# Side-chain replacements in a minibinder against a Bacillota metallopeptidase family protein

The target was a metallopeptidase family protein from Bacillota.

Target sequence: MADTDTFPSMEAIRDMLDDIQEDLPPILFEELNGGVLLLPEHKLHPESRKEDKLYIKGEYHRSRTLGRQIIIYYGTFKKLYETKSEKKIYKELKKTLHHEFVHHIESLGGEIDLEIDDAIRLEAYRRKKRIKKEE

Starting binder sequence: MTRREFLKGYIKLRALLKAGREEEFREEFEALYNEASEDYRAELLMFEKFLHEVMEKMAEERQ

Predicted complex (target, then binder):
């Protein structure tokens, strides 16, 4: 059975990503000015080795000048999932996208704490109990 | 309550769920829900669903 045309096109993957995003709470898009980008290439982790390749499916980028964005690597998905069903591909896209949105929320949490500028007093109400500085 | 204040609440909910502190998660969720406007309540429910889906995917990867 030939698999040369079975992997979804860039457009089809974009449609799947859009569908996944429609079910996400709007708060996840707060300050995500660069949006969710789908890039055609694959990417290997810098610590990848010939016998142990570490493919990167998605990334969360944050910079003061370019803002915040999520990147999904189409080429990585094609390399990893070319022989899989569309159902499996959709599931893996959803998992990847969800992980990147978690990074986004955690990044916003760190920045909000800095903007408050009084981390010691932040916990006066809720942390006064037993949790002072868990680290 | 402002959007930023709700964002702080969402981040706390994520941290509590990740840490397995379910009683504290429920208490924080209820506090946010009770203070929220109708629109924010709907969004909070969507966010809770999102967090549980993330947790399910992590559990699947244990296999």
């Amino acid at each position: 059975m030939a698999d040369t045309d079975t992997f979804p096109s860039m457009e089809a993957i974009r449609d799947m990503l859009d569908d996944i995003q429609e079910d996400l709470p709007p708060i996840l898009f707060e300050e995500l000015n660069g949006g969710v980008l789908l890039l055609p290439e694959h990417k290997l982790h810098p610590e990848s080795r010939k016998e142990d390749k570490l493919y990167i499916k998605g990334e969360y980028h944050r910079s003061r000048t370019l803002g915040r964005q999520i990147i999904i690597y189409y080429g990585t998905f094609k390399k990893l999932y070319e022989t899989k069903s569309e159902k499996k591909i959709y599931k893996e896209l959803k998992k990847t996208l969800h992980h990147e949105f978690v990074h986004h929320i955690e990044s916003l949490g760190g920045e909000i704490d800095l903007e408050i500028d009084d981390a010691i007093r932040l916990e006066a109400y809720r942390r006064k109990k037993r949790i002072k500085k868990e680290e | 309550m402002t959007r930023r204040e709700f964002l702080k609440g969402y981040i706390k909910l994520r941290a509590l769920l990740k840490a397995g502190r379910e009683e504290e998660f429920r208490e924080e969720f209820e506090a946010l829900y009770n203070e929220a406007s109708e629109d924010y309540r709907a969004e909070l429910l969507m966010f809770e669903k999102f967090l549980h889906e993330v947790m399910e995917k992590m559990a699947e990867e244990r296999q």

Every structure described here, and every gain, loss or neutral effect, was computed rather than measured.

## 1. Glu43His

Glu43His, in binder helix 3, was predicted to be very harmful. The glutamate had rested against target Pro25, Pro26 and Ile27 and hydrogen-bonded to the Ile27 backbone. With histidine, the binder could not be placed reliably, suggesting that a ring was a poor substitute for a carboxylate at this backbone site.

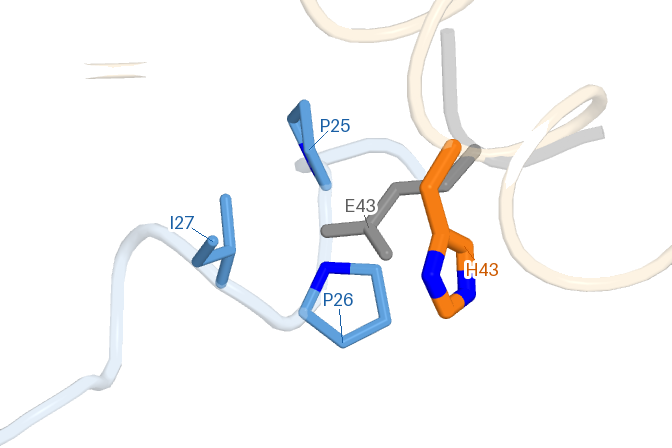
Glu43His beside target Pro25, Pro26 and Ile27, with the old side chain gray, the new one orange and target residues blue. The close-ups each come from a single predicted structure, whose polar contacts are dashed; only those that persist from model to model count as bonds in the text.

## 2. Arg21Ile

In a binder loop, Arg21Ile was predicted to be harmless. Arginine had no stable partner, whereas isoleucine touched target Ala124. Elsewhere, binder Lys8 gained a salt bridge to target Asp113 while binder Arg4 lost one to target Glu115. With no net benefit, the starting design remained the baseline.

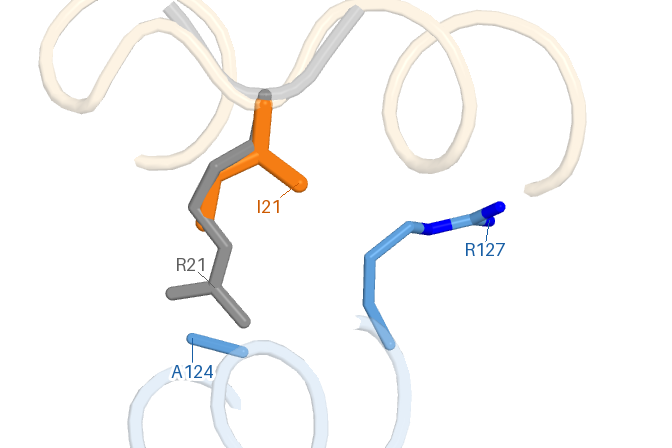
Arg21Ile near target Ala124 and Arg127, with the old binder superimposed on the new pose.

## 3. Glu61Asp

The helix 3 replacement Glu61Asp came out neutral in the prediction. Aspartate kept the salt bridge to target Lys95 and also lay against that residue, so either length of acid appeared to serve. The baseline was unchanged.

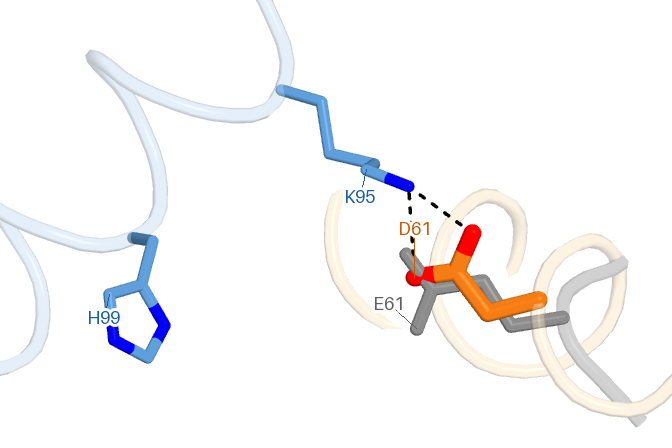
Glu61Asp with target Lys95 and His99.

## 4. Glu24Asp

Glu24Asp was predicted to be harmless and was not kept. Neither acid made lasting contact with the target from this helix 2 position, which probably explained the tolerance, although binder Glu61 gained packing against target Lys95.

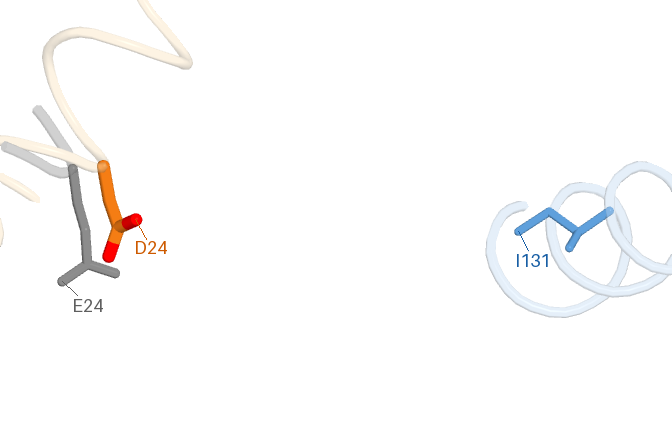
Glu24Asp with target Ile131.

## 5. Phe50Gln

The prediction for Phe50Gln was severely harmful. From helix 3, the phenylalanine had nestled among target Leu24, Leu28, His98 and Val102, and the mutant had no dependable binding pose. A polar amide was presumably unable to cover this largely nonpolar patch as the ring had.

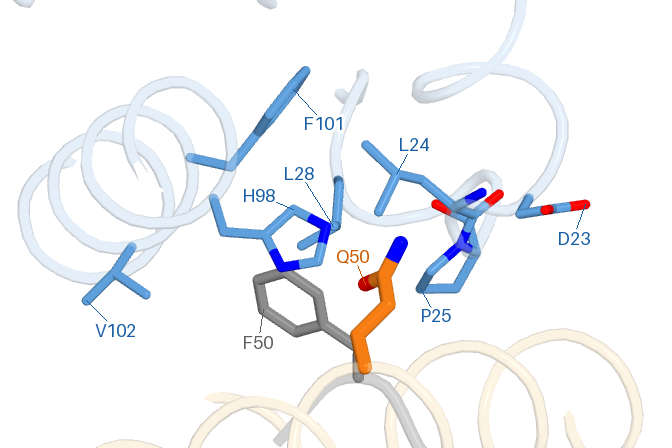
Phe50Gln overlaid on the earlier pose, among target residues including Leu24, Leu28, His98 and Val102.

## 6. Phe47Asn

Phe47Asn, one helical turn away, was predicted to be highly harmful. The ring had covered target Pro25 and Leu28, and without it the binder's placement became uncertain. Being small and polar, asparagine probably left these hydrophobic residues poorly shielded from water.

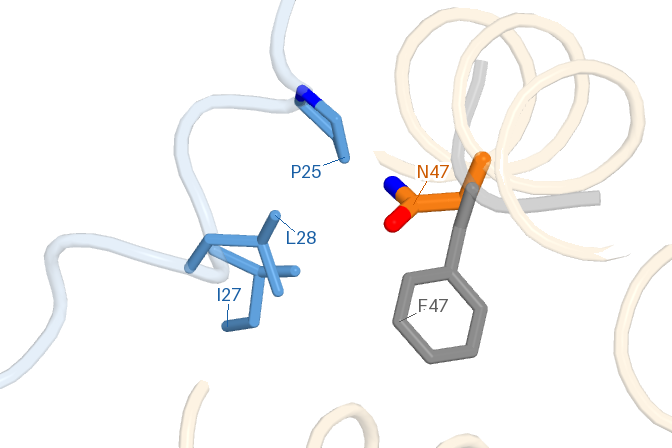
Phe47Asn overlaid on the earlier pose, with target Pro25, Ile27 and Leu28.

## 7. Glu53His

A harmful effect was predicted for Glu53His in helix 3. Glutamate had formed a salt bridge with target Lys94, while the mutant yielded no trustworthy pose. Histidine is mostly uncharged at neutral pH, so the missing charge pair was a likely cause.

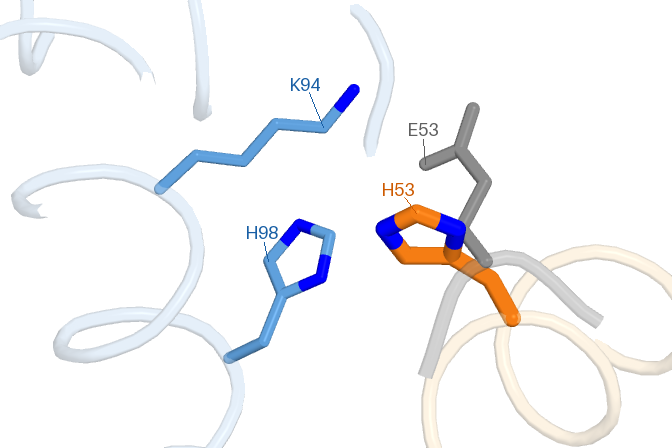
Glu53His with target Lys94 and His98.

## 8. Arg3His

In helix 1, Arg3His was predicted to be harmful. Arginine had both leaned on target Ile27 and paired with target Glu30. The mutant's position on the target was unresolved, but histidine plausibly lacked the reach and charge to do both jobs. The starting design was still the baseline.

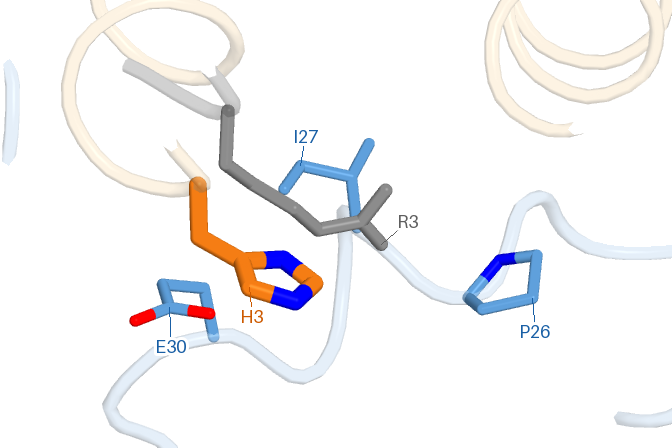
Arg3His with target Pro26, Ile27 and Glu30.

## 9. Lys57Glu

Lys57Glu, a charge reversal in helix 3, was predicted to be very helpful and became the baseline. Lysine had lain against target Lys95 and hydrogen-bonded to target His98. Glutamate preserved both interactions and added packing against His98, while binder Glu60 gained a salt bridge to Lys95. The benefit probably arose because an acid suited this lysine-rich stretch of the target better than another positive charge.

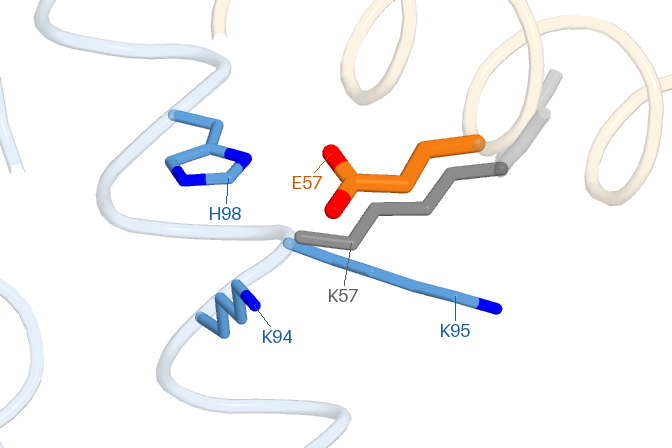
Lys57Glu with target Lys94, Lys95 and His98.

## 10. Glu43Asp

Against the new baseline, Glu43Asp was predicted to be harmful. Aspartate still touched target Ile27 and hydrogen-bonded to its backbone, but no longer reached target Pro26. Binder Arg3 and Phe47 also lost their contacts with Ile27. The carboxylate seemed sufficient for the hydrogen bond, while glutamate's extra methylene apparently allowed better packing around it.

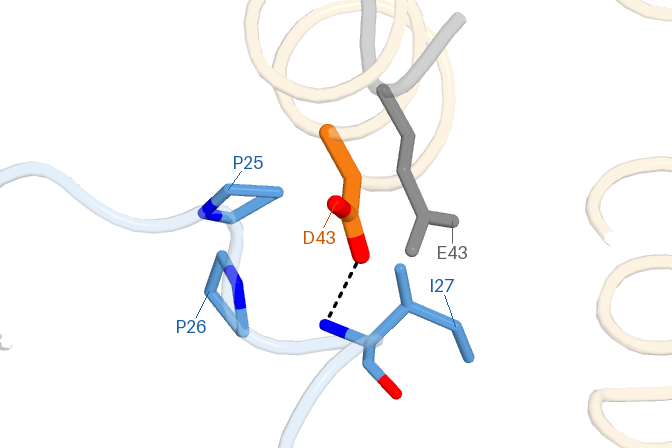
Glu43Asp with target Pro25, Pro26 and Ile27.

## 11. Glu43Phe

Glu43Phe had a strongly harmful predicted effect. Where glutamate had met target Pro26 and Ile27, phenylalanine gave no convincing bound arrangement. Its side chain cannot form the hydrogen bond to the target backbone, and added hydrophobic surface seemingly did not compensate.

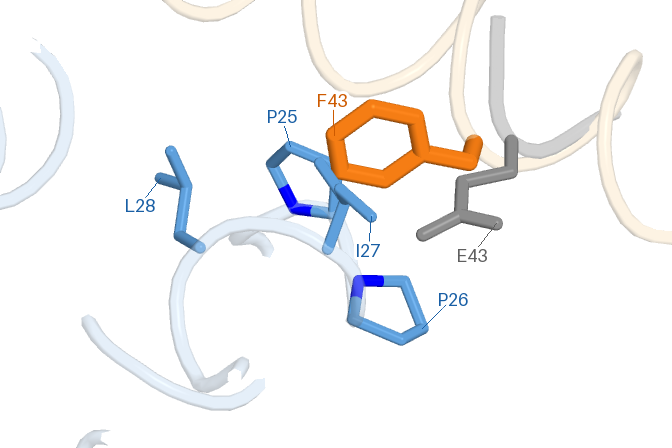
Glu43Phe overlaid on the earlier pose, with target Pro25, Pro26, Ile27 and Leu28.

## 12. Glu43Ile

The Glu43Ile replacement was predicted to be very harmful too. Isoleucine offered no hydrogen-bond acceptor for the backbone of target Ile27, and no reliable pose emerged. Together, the mutants at this position suggested that the carboxylate mattered most and its reach came second. Glu43 stayed.

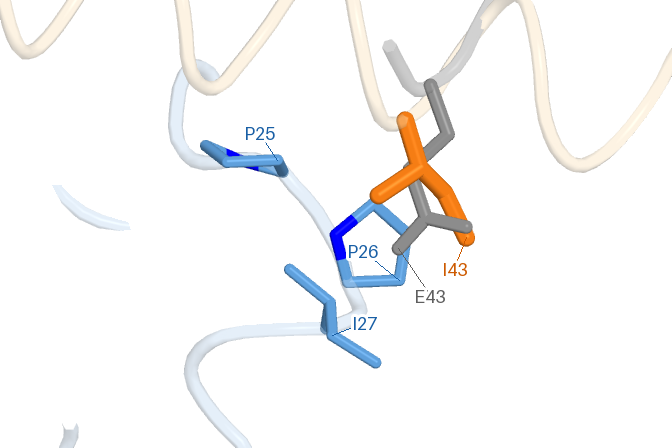
Glu43Ile overlaid on the earlier pose, with target Pro25, Pro26 and Ile27.

## 13. Ala15Arg

Ala15Arg, in helix 1, was predicted to be helpful and joined Lys57Glu in the baseline. Alanine had made no consistent contact, but arginine extended to target Glu111, lying against it and forming a salt bridge. A long, positive side chain appeared to suit this acidic region, even though the bridge between binder Glu60 and target Lys95 disappeared.

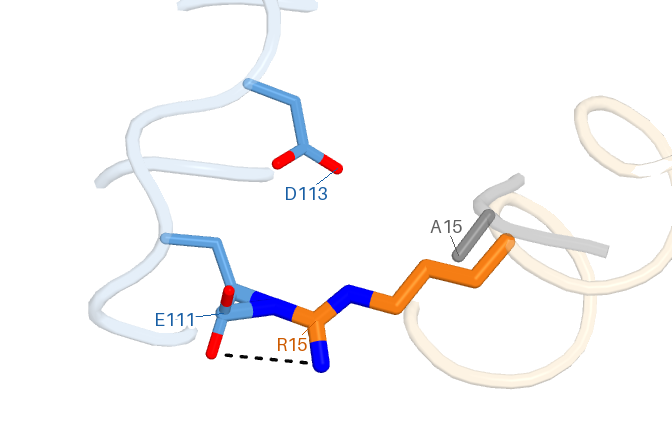
Ala15Arg with target Glu111 and Asp113.

## 14. Tyr10Phe

Removing a hydroxyl in helix 1 through Tyr10Phe was predicted to be harmless. Both rings rested on target Ile27, so the hydroxyl seemed dispensable. Other contacts shifted in both directions: binder Phe47, for example, exchanged target Ile27 for Ile105, and binder Phe50 exchanged target Pro25 for Phe101. The baseline kept tyrosine.

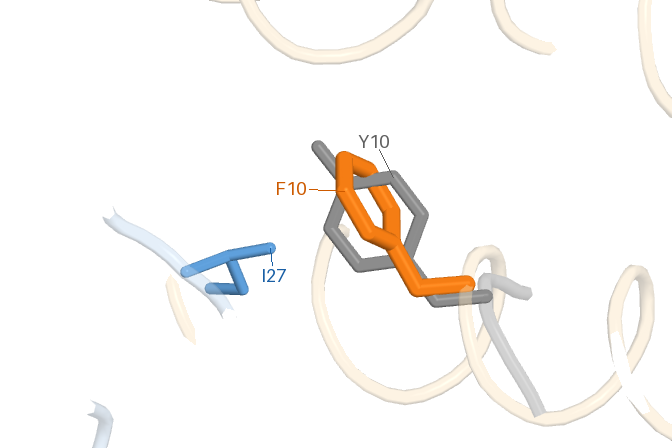
Tyr10Phe with target Ile27.

## 15. Arg14Phe

The prediction for Arg14Phe was helpful, and this helix 1 replacement was carried forward. Arginine's salt bridge to target Glu106 gave way to a ring set against target Val102, Ile105 and Glu106. Binder Arg15 gained contact with target Gly109, and binder Phe50 shifted from Val102 to Ile105. Covering the nonpolar face of this target helix was apparently worth more than the charge pair.

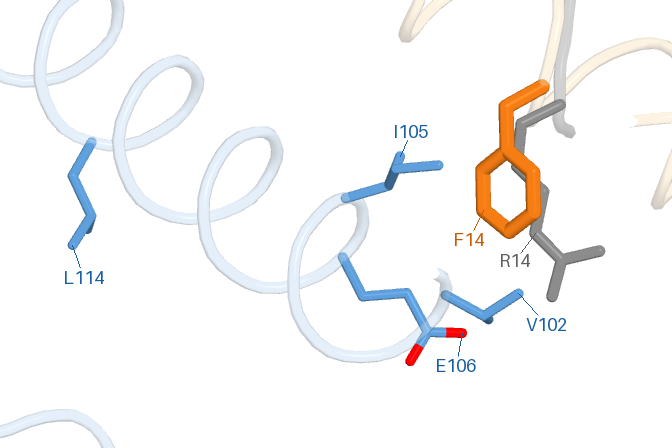
Arg14Phe with target Val102, Ile105, Glu106 and Leu114.

## 16. Arg62Ala

Near the end of helix 3, Arg62Ala was predicted to be neutral. Neither residue engaged the target steadily, so trimming the side chain presumably removed nothing the interface needed. The replacement was not retained.

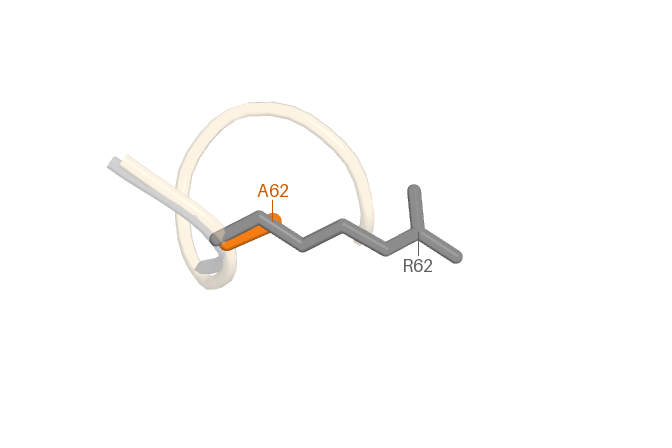
Arg62Ala, with no target residue near enough to be drawn.

## 17. Phe14Val

Phe14Val was predicted to be harmful, and phenylalanine stayed. The ring had spanned target Val102, Ile105 and Glu106, whereas valine reached only Ile105. Binder Phe50 moved back from Ile105 to Val102, and binder Glu60 gained a salt bridge to target Lys91. Hydrophobicity alone seemed insufficient at position 14, where breadth probably mattered too.

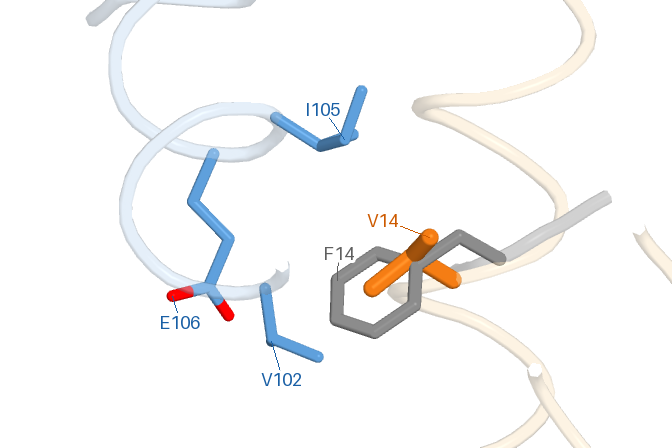
Phe14Val with target Val102, Ile105 and Glu106.

## What the predictions favored

The best design overall was mutant 15, which combined Lys57Glu, Ala15Arg and Arg14Phe and was predicted to be far better than the start.

Final binder sequence: MTRREFLKGYIKLFRLLKAGREEEFREEFEALYNEASEDYRAELLMFEKFLHEVMEEMAEERQ

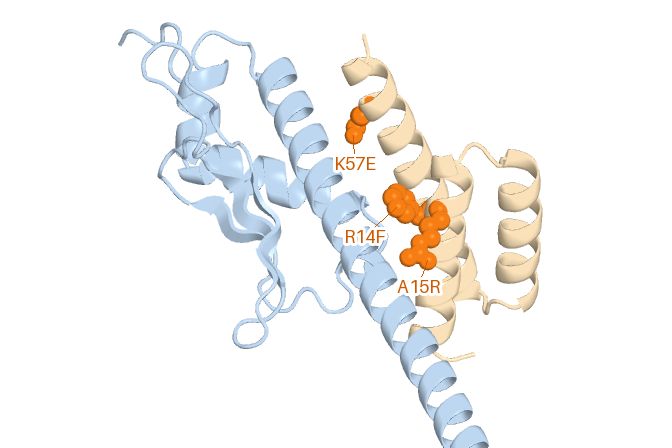
The final complex, with the target pale blue, the binder pale orange and side chains that differ from the start as orange spheres.

Binder helices 1 and 3 carried the confidently modelled interface. The predictions favored large aromatic side chains over the target's nonpolar surface: binder Phe47 and Phe50 around target Pro25 and Leu28, and binder Phe14 across target Val102 and Ile105. Binder position 10 accepted either tyrosine or phenylalanine. Binder Leu7, Ile11, Met46 and Val54 added packing but were not varied.

Around this core, the predictions favored glutamate at binder position 43 for the backbone of target Ile27, and acids at 53 and 57 near target Lys94 and Lys95. They also favored arginines at binder positions 3 and 15, facing target acids. Arg3 paired with Glu30, and in the final model Arg15 paired with Asp113 instead of Glu111 and hydrogen-bonded to the backbone of target Gly109.

The changes to avoid, by these predictions, were shortening Glu43 or removing its carboxylate, putting polar amides at binder positions 47 or 50, shrinking Phe14, and swapping Arg3 or Glu53 for histidine. The replacements tried at the peripheral binder positions 21, 24, 61 and 62 made little predicted difference.